Mutating a nanobody against kinase-associated lipoprotein B

The target is kinase-associated lipoprotein B from Bacillales: MNHAGFTAGSLVRASYKTGEYIGEVVEQSSPAKAAVKILAVVKHPKQGNLHHPDNPDVAFFHQRRALSYQEIALMPIETIRPYQGSVPDYHQSLQQALEADMEEMRRTIRFAEKCLAELEQLKKEY

The starting nanobody, numbered sequentially along its chain, is: QVQLQESGGGLVQAGGSLRLSCAASGSNGVIKFMGWYRQAPGKQREFVAISYGGKTIYAGSVKGRFTISRDNAKNTVYLQMNSLEPEDTAVYYCNVLDGDDKYWGQGTQVTVSA

Backbone model:
Amino acid sequence: MNHAGFTAGSLVRASYKTGEYIGEVVEQSSPAKAAVKILAVVKHPKQGNLHHPDNPDVAFFHQRRALSYQEIALMPIETIRPYQGSVPDYHQSLQQALEADMEEMRRTIRFAEKCLAELEQLKKEY
Amino acid sequence: QVQLQESGGGLVQAGGSLRLSCAASGSNGVIKFMGWYRQAPGKQREFVAISYGGKTIYAGSVKGRFTISRDNAKNTVYLQMNSLEPEDTAVYYCNVLDGDDKYWGQGTQVTVSA
Repeated sequence: MNHAGFTAGSLVRASYKTGEYIGEVVEQSSPAKAAVKILAVVKHPKQGNLHHPDNPDVAFFHQRRALSYQEIALMPIETIRPYQGSVPDYHQSLQQALEADMEEMRRTIRFAEKCLAELEQLKKEY
Repeated sequence: QVQLQESGGGLVQAGGSLRLSCAASGSNGVIKFMGWYRQAPGKQREFVAISYGGKTIYAGSVKGRFTISRDNAKNTVYLQMNSLEPEDTAVYYCNVLDGDDKYWGQGTQVTVSA
């Protein structure tokens, strides 16, 4: 793996838990992690219990916020890639990432409803 | 695991100074990344300063007025705030990055009157 592009000041795309961001490298803090300053949101973090994904009946269903503008977080090196391009406005990027995540959830709900309807029909035929 | 205790906030006149402290406990060793963020009412939390491995980064709005420092033996980070302006009024939060986790203090109020 070539990590030469991860010097201080480099623009990168990186993940923190289930969220994905555009940021600026502060420094590589260990062999496994680099400190990254957040400039924009690419993908909003997933909600719920990460230890029991897709289970709605967990004791505590966690709400997770995106990392804030210029927040510094330790990112796993394996998620860090050079970023070529303009950096979007943070607030606009956050709203767009949130809306995309909501649309994905709505699609999943529609799919599950259709699957259930087909199974209910089959139950009538068996 | 890591617990943060902030202190040093208060009311001060414009042009004045305050010194914030944040002591970290529960860590196994020296914490490399210790810093400060702030949040004014109705605004998003914003970066102020971070200390890491003898290095510092400041937000542009505070550079030259604020100084971050630390005492590694006590795992304590300080923020010396000079030439305070009403726009510096906010709750100031200590932040620590340790291993896979980040930790936030409960915040200390800084109010700068004209």

Every structure and every effect on binding described here comes from a computer prediction of the interface, not from measurement.

Problem 1. The starting design is the current lead. What does the CDR2 mutation Y52S do?

Solution. It is predicted to impair binding. Tyr52 rests against the target's Val26 and Glu27. Serine hydrogen-bonds to Glu27 but gives up that packing, and the binder's Lys55 loses its salt bridge to Glu27. The new bond apparently cannot cover these losses, so tyrosine stays.

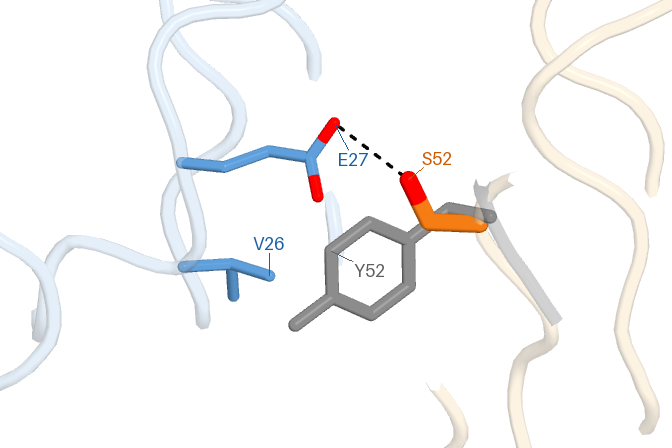
Y52S beside target Val26 and Glu27, with the old side chain in gray, the new one in orange and target residues in blue. Throughout, dashed lines are the polar contacts of just the one model drawn; the text follows the consensus of the predictions, so the two can differ.

Problem 2. How does Y52W fare at the same position?

Solution. The variant is a poorer predicted binder and is dropped. Tryptophan keeps the packing on target Val26 and Glu27 and adds a hydrogen bond to Glu27, while the binder's Gln44 reaches target Tyr90. These contacts do not explain the decline.

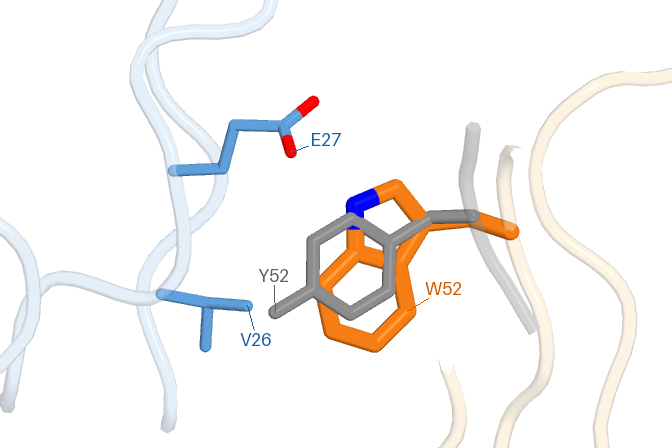
Y52W beside target Val26 and Glu27.

Problem 3. What follows from pairing F33E in CDR1 with K102R in CDR3?

Solution. Binding is predicted to be impaired, and neither mutation is kept. Phe33 lies against target Ser29, Ala35 and Leu74, whereas glutamate retains only Leu74. Arg102 preserves lysine's packing on target Tyr16 and salt bridge to Glu71, adding hydrogen bonds to Tyr16 and the Ile72 backbone. The nanobody also shifts, and its Lys32 loses a salt bridge to target Glu27. Removing the aromatic ring is a plausible cause, but this round cannot separate the mutations.

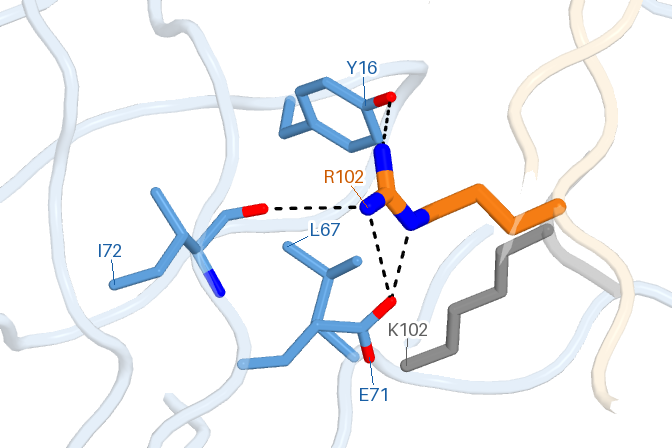
K102R near target Tyr16, Glu71 and Ile72, with the old binder overlaid on the new pose.

Problem 4. What happens when F33K is combined with I57D in CDR2?

Solution. The pair is predicted to impair binding severely and is discarded. In the current lead, Phe33 covers target Ser29, Ala35 and Leu74, and Ile57 meets target Val26. The variant cannot be placed reliably, so its contacts are unknown. Both mutations put charges by largely nonpolar surfaces, where shedding water is probably costly.

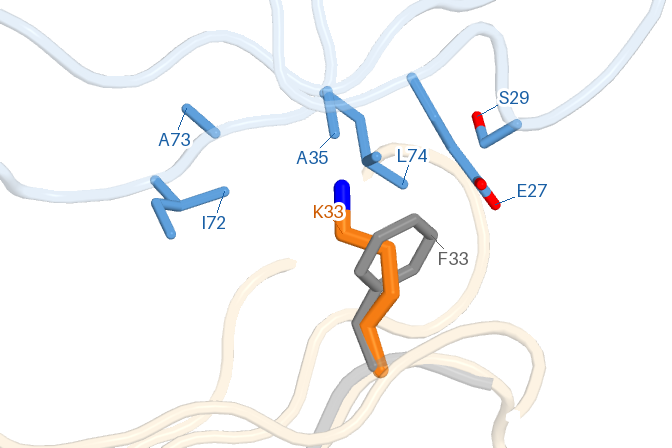
F33K overlaid on the earlier pose, near target Ser29, Ala35 and Leu74.

Problem 5. What is the effect of L97V with D100E, both in CDR3?

Solution. The result is a far poorer predicted binder, so the current lead stands. Leu97 sits against target Ile72 and Leu74, and Asp100 forms a salt bridge with target Lys33. No dependable pose emerges for the variant. Both mutations preserve chemical character, which suggests that length or shape matters at one or both sites.

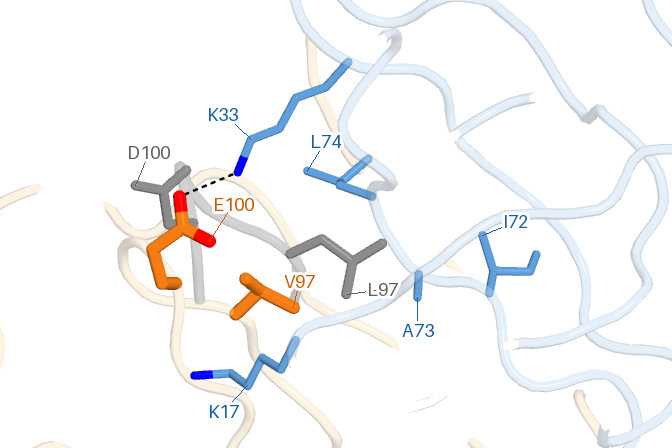
L97V and D100E with target Lys33, Ile72 and Leu74.

Problem 6. What does L97K do alone?

Solution. It is predicted to impair binding greatly and is not kept. Leucine's contact with target Ile72 and Leu74 gives way to an uncertain pose. Those hydrophobic side chains probably offer little to compensate for burying lysine's charge.

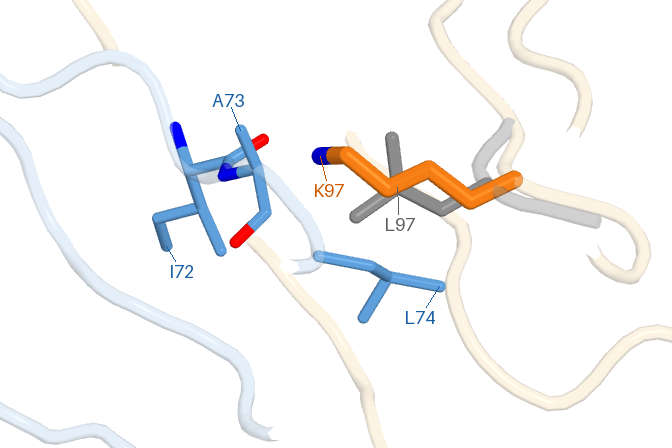
L97K overlaid on the earlier pose, beside target Ile72, Ala73 and Leu74.

Problem 7. How does the nanobody respond to Y52W plus L97R?

Solution. It becomes a much poorer predicted binder, and both are rejected. The modelled complex is too uncertain to show what replaces Tyr52's contacts with target Val26 and Glu27, or Leu97's with target Ile72 and Leu74. Since Y52W alone does less harm, arginine likely adds the extra damage, echoing lysine in round 6.

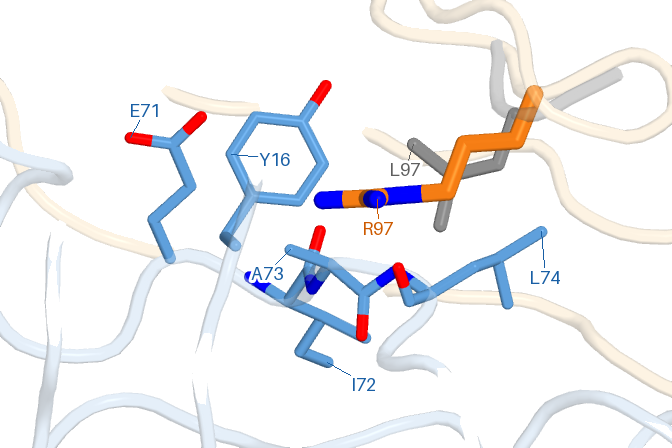
L97R overlaid on the earlier pose, near target Glu71, Ile72 and Leu74.

Problem 8. What comes of Y52R together with G99M in CDR3?

Solution. A large impairment of binding is predicted, leaving the current lead unchanged. Tyr52 lies on target Val26 and Glu27, while Gly99 only grazes target Leu74. Arginine could in principle pair with Glu27, but no trustworthy arrangement is found. The lost ring, the added bulk at position 99, or both may be responsible.

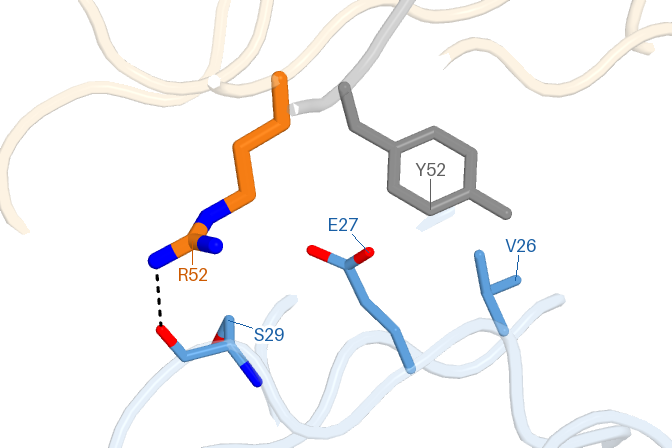
Y52R near target Val26, Glu27 and Ser29.

Problem 9. K102E reverses a charge in CDR3. What is the result?

Solution. It is predicted to improve binding and joins the current lead. Lys102 touches target Tyr16 and forms a salt bridge with Glu71. Glutamate forfeits that bridge but packs against Tyr16 and Leu74, hydrogen-bonding to Tyr16 and the Leu74 backbone. The backbones of binder Arg45 and Gly99 gain hydrogen bonds to target Ser68 and Ser29, respectively.

Meanwhile, the binder's Lys55 and Asp100 lose their salt bridges, and its Phe33 trades target Leu74 for Glu27. Exposed salt bridges often contribute little, so a well-placed hydrogen-bond acceptor may be worth more here.

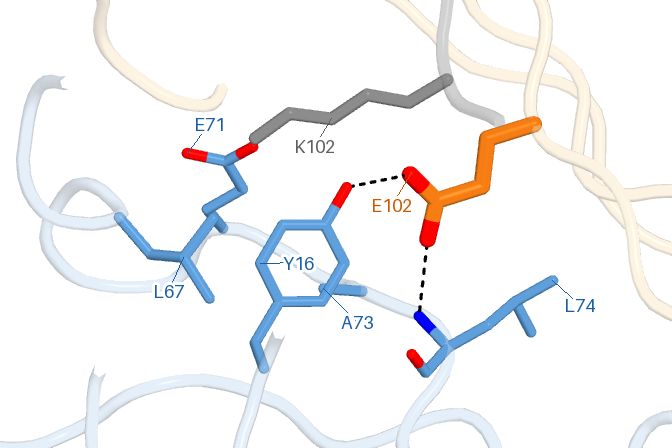
K102E with target Tyr16, Glu71 and Leu74.

Problem 10. With Glu102 in place, what does F33S do?

Solution. It yields a far poorer predicted binder and is set aside. Phe33 now spans target Glu27, Ser29 and Ala35, and with serine the binding mode is unresolved. So small a side chain probably cannot cover that patch.

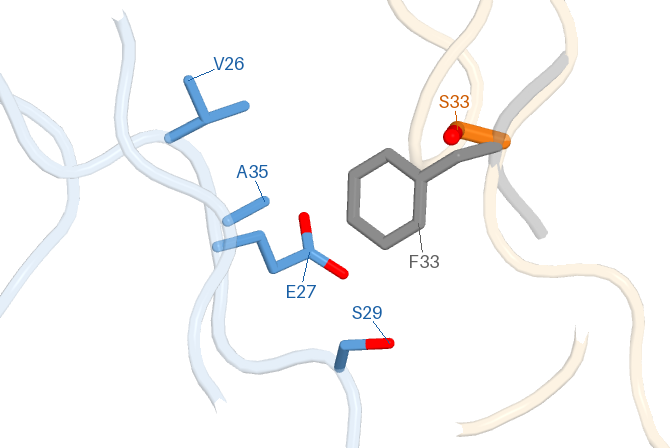
F33S overlaid on the earlier pose, beside target Glu27, Ser29 and Ala35.

Problem 11. What about F33M?

Solution. This too is predicted to impair binding sharply, so Phe33 remains. Methionine is sizeable and hydrophobic, yet it gives no reliable fit against target Glu27, Ser29 and Ala35. The flat, rigid shape of phenylalanine seems to matter beyond its nonpolar character.

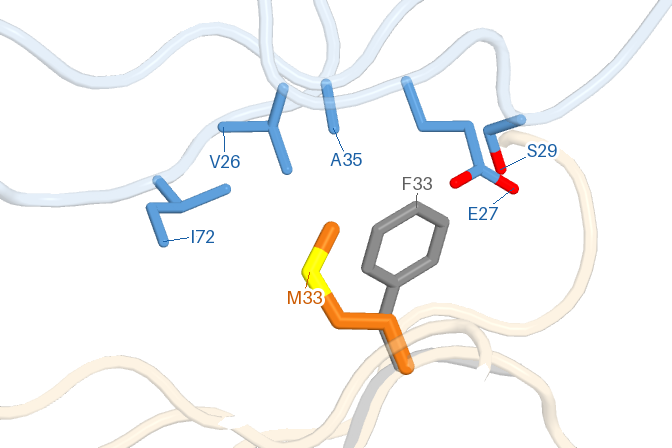
F33M overlaid on the earlier pose, near target Glu27, Ser29 and Ala35.

Problem 12. How does Y52H compare with the current lead?

Solution. It is a much poorer predicted binder and is dropped. Tyrosine's packing on target Val26 and Glu27 has no clear counterpart, because the variant's position is uncertain. With serine and tryptophan also disfavored, the site may prefer tyrosine's particular shape and polarity, though the contacts do not explain why histidine costs so much.

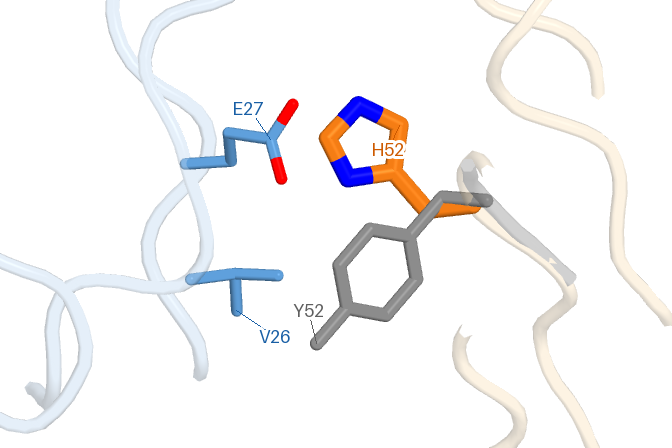
Y52H overlaid on the earlier pose, beside target Val26 and Glu27.

Problem 13. What does G99T do in CDR3?

Solution. Threonine is predicted to impair binding, and glycine is retained. The Gly99 backbone hydrogen-bonds to target Ser29, whereas Thr99 merely brushes target Ser29, Ser30 and Leu74. Glycine's flexibility may be what lets the loop form that bond.

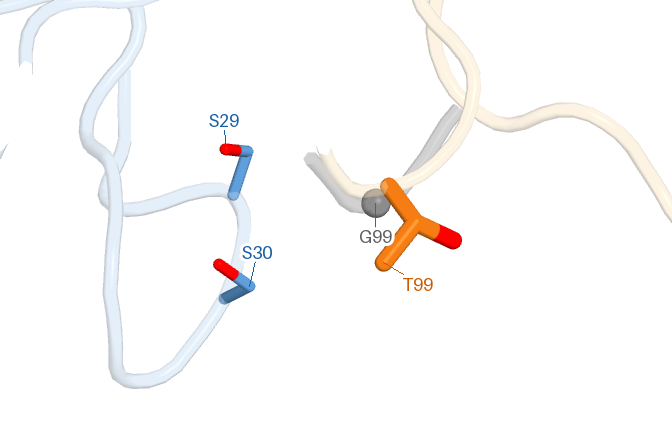
G99T beside target Ser29 and Ser30.

Problem 14. What happens with K32Y in CDR1 and E102I in CDR3?

Solution. Together they make a far poorer predicted binder, and neither goes forward. Lys32 forms a salt bridge with target Glu27, and Glu102 hydrogen-bonds to target Tyr16 and the Leu74 backbone. The variant has no credible pose. Tyrosine lacks the charge and isoleucine's side chain cannot hydrogen-bond, so either could be responsible.

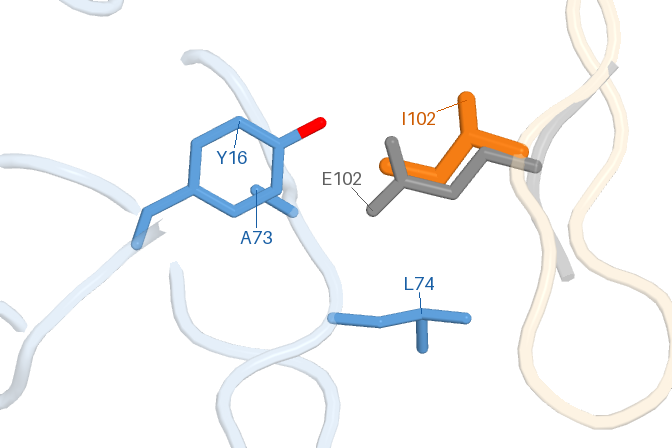
E102I overlaid on the earlier pose, near target Tyr16, Ala73 and Leu74.

Problem 15. What is the effect of N28I in CDR1 with I57A in CDR2?

Solution. The variant is a better predicted binder and becomes the current lead. Position 28 makes no lasting target contact before or after. Ile57, by now only skimming target Ile72, gives way to an alanine that meets target Gln70. The nanobody shifts: its Phe33 leaves target Ser29 and gains Val26 and Ile72, and its Lys32 settles against target Glu27. Binder Tyr37 and Arg45 lose hydrogen bonds to the target.

A smaller residue at 57 may permit better nonpolar packing around Phe33, although an indirect contribution from N28I cannot be excluded.

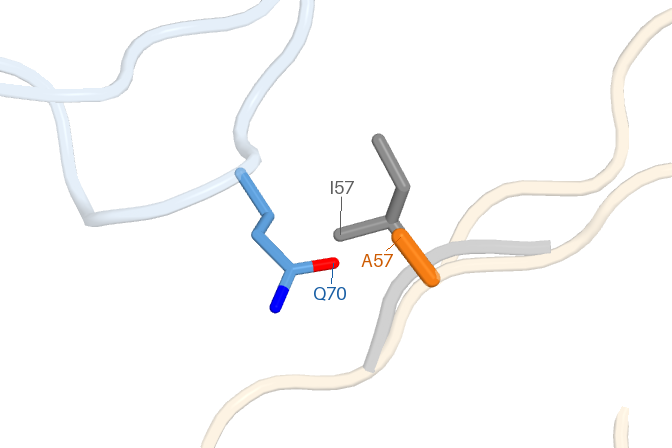
I57A beside target Gln70, with the old binder overlaid on the new pose.

Problem 16. How do F33T and G99Y fare together?

Solution. They are predicted to impair binding heavily and are discarded. In the current lead, Phe33 contacts target Val26, Glu27, Ala35 and Ile72, and the Gly99 backbone bonds to target Ser29. The variant's placement is too doubtful to assign contacts. Single mutations at both positions are already disfavored, so both may contribute.

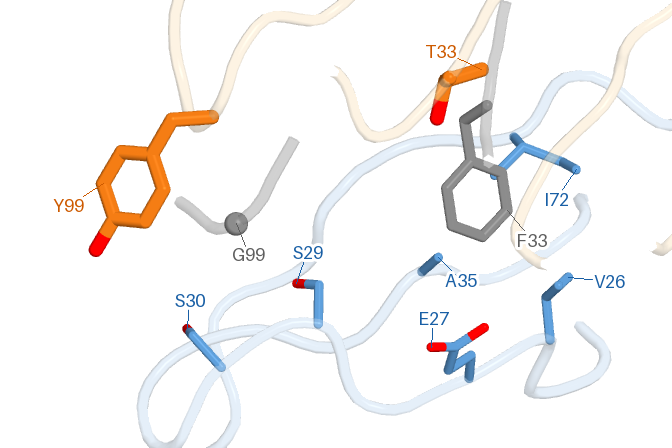
F33T and G99Y with target Val26, Glu27, Ser29, Ala35 and Ile72.

Problem 17. What results from A57N in CDR2 with D98H in CDR3?

Solution. Binding is predicted to improve, and both mutations enter the current lead. Asn57 keeps alanine's contact with target Gln70 and adds a hydrogen bond to its backbone, a natural partner for an amide. Neither aspartate nor histidine at 98 consistently touches the target, but the binder's nearby Asp100 gains packing against target Lys33. The new hydrogen bond is a plausible explanation, though D98H might help by altering the loop's shape or charge.

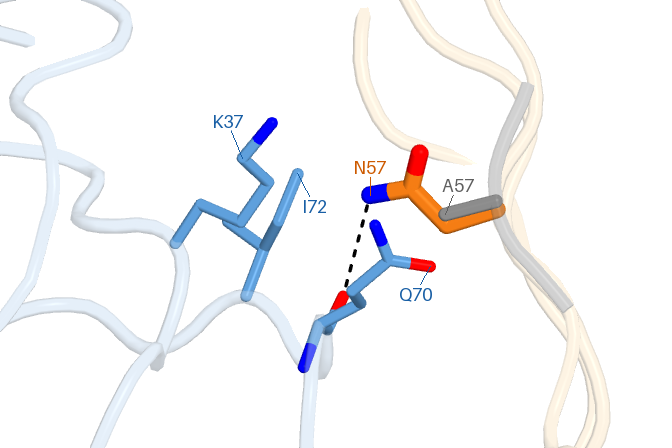
A57N near target Lys37, Gln70 and Ile72.

The best design overall carries N28I, I57N, D98H and K102E. It is a far better predicted binder than the starting nanobody, and its interface is modelled with confidence.

Its sequence is: QVQLQESGGGLVQAGGSLRLSCAASGSIGVIKFMGWYRQAPGKQREFVAISYGGKTNYAGSVKGRFTISRDNAKNTVYLQMNSLEPEDTAVYYCNVLHGDDEYWGQGTQVTVSA

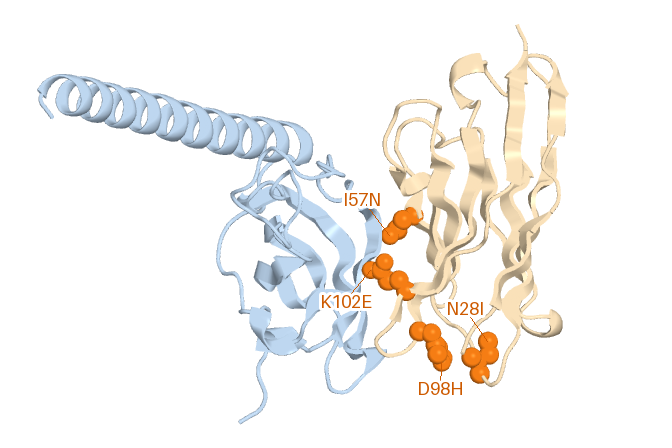
The whole final complex, with the target in pale blue, the binder in pale orange and side chains that differ from the start as orange spheres.

For this target, the predictions favor a nonpolar core laid across its strands. The binder's Phe33 covers target Val26, Glu27, Ala35 and Ile72, its Tyr52 meets Val26 and Ile72, and its Leu97 meets Ile72 and Leu74. No variant replacing any of these aromatic or aliphatic side chains comes out ahead. Binder Ile50 and the framework residues Tyr37, Gln44 and Phe47 extend the interface, but their preferences are untested.

Around that core, the predictions favor polar partners: glutamate at 102 for target Tyr16, and glycine at 99 for a backbone bond to target Ser29. Support is less direct for Asn57 by target Gln70, Lys32 by target Glu27, and Asp100 by target Ser30 and Lys33, because those positions change only in paired mutations. The predictions argue against charge at 97, losing the ring at 33, replacing Tyr52 even with another aromatic residue, and adding bulk at 99.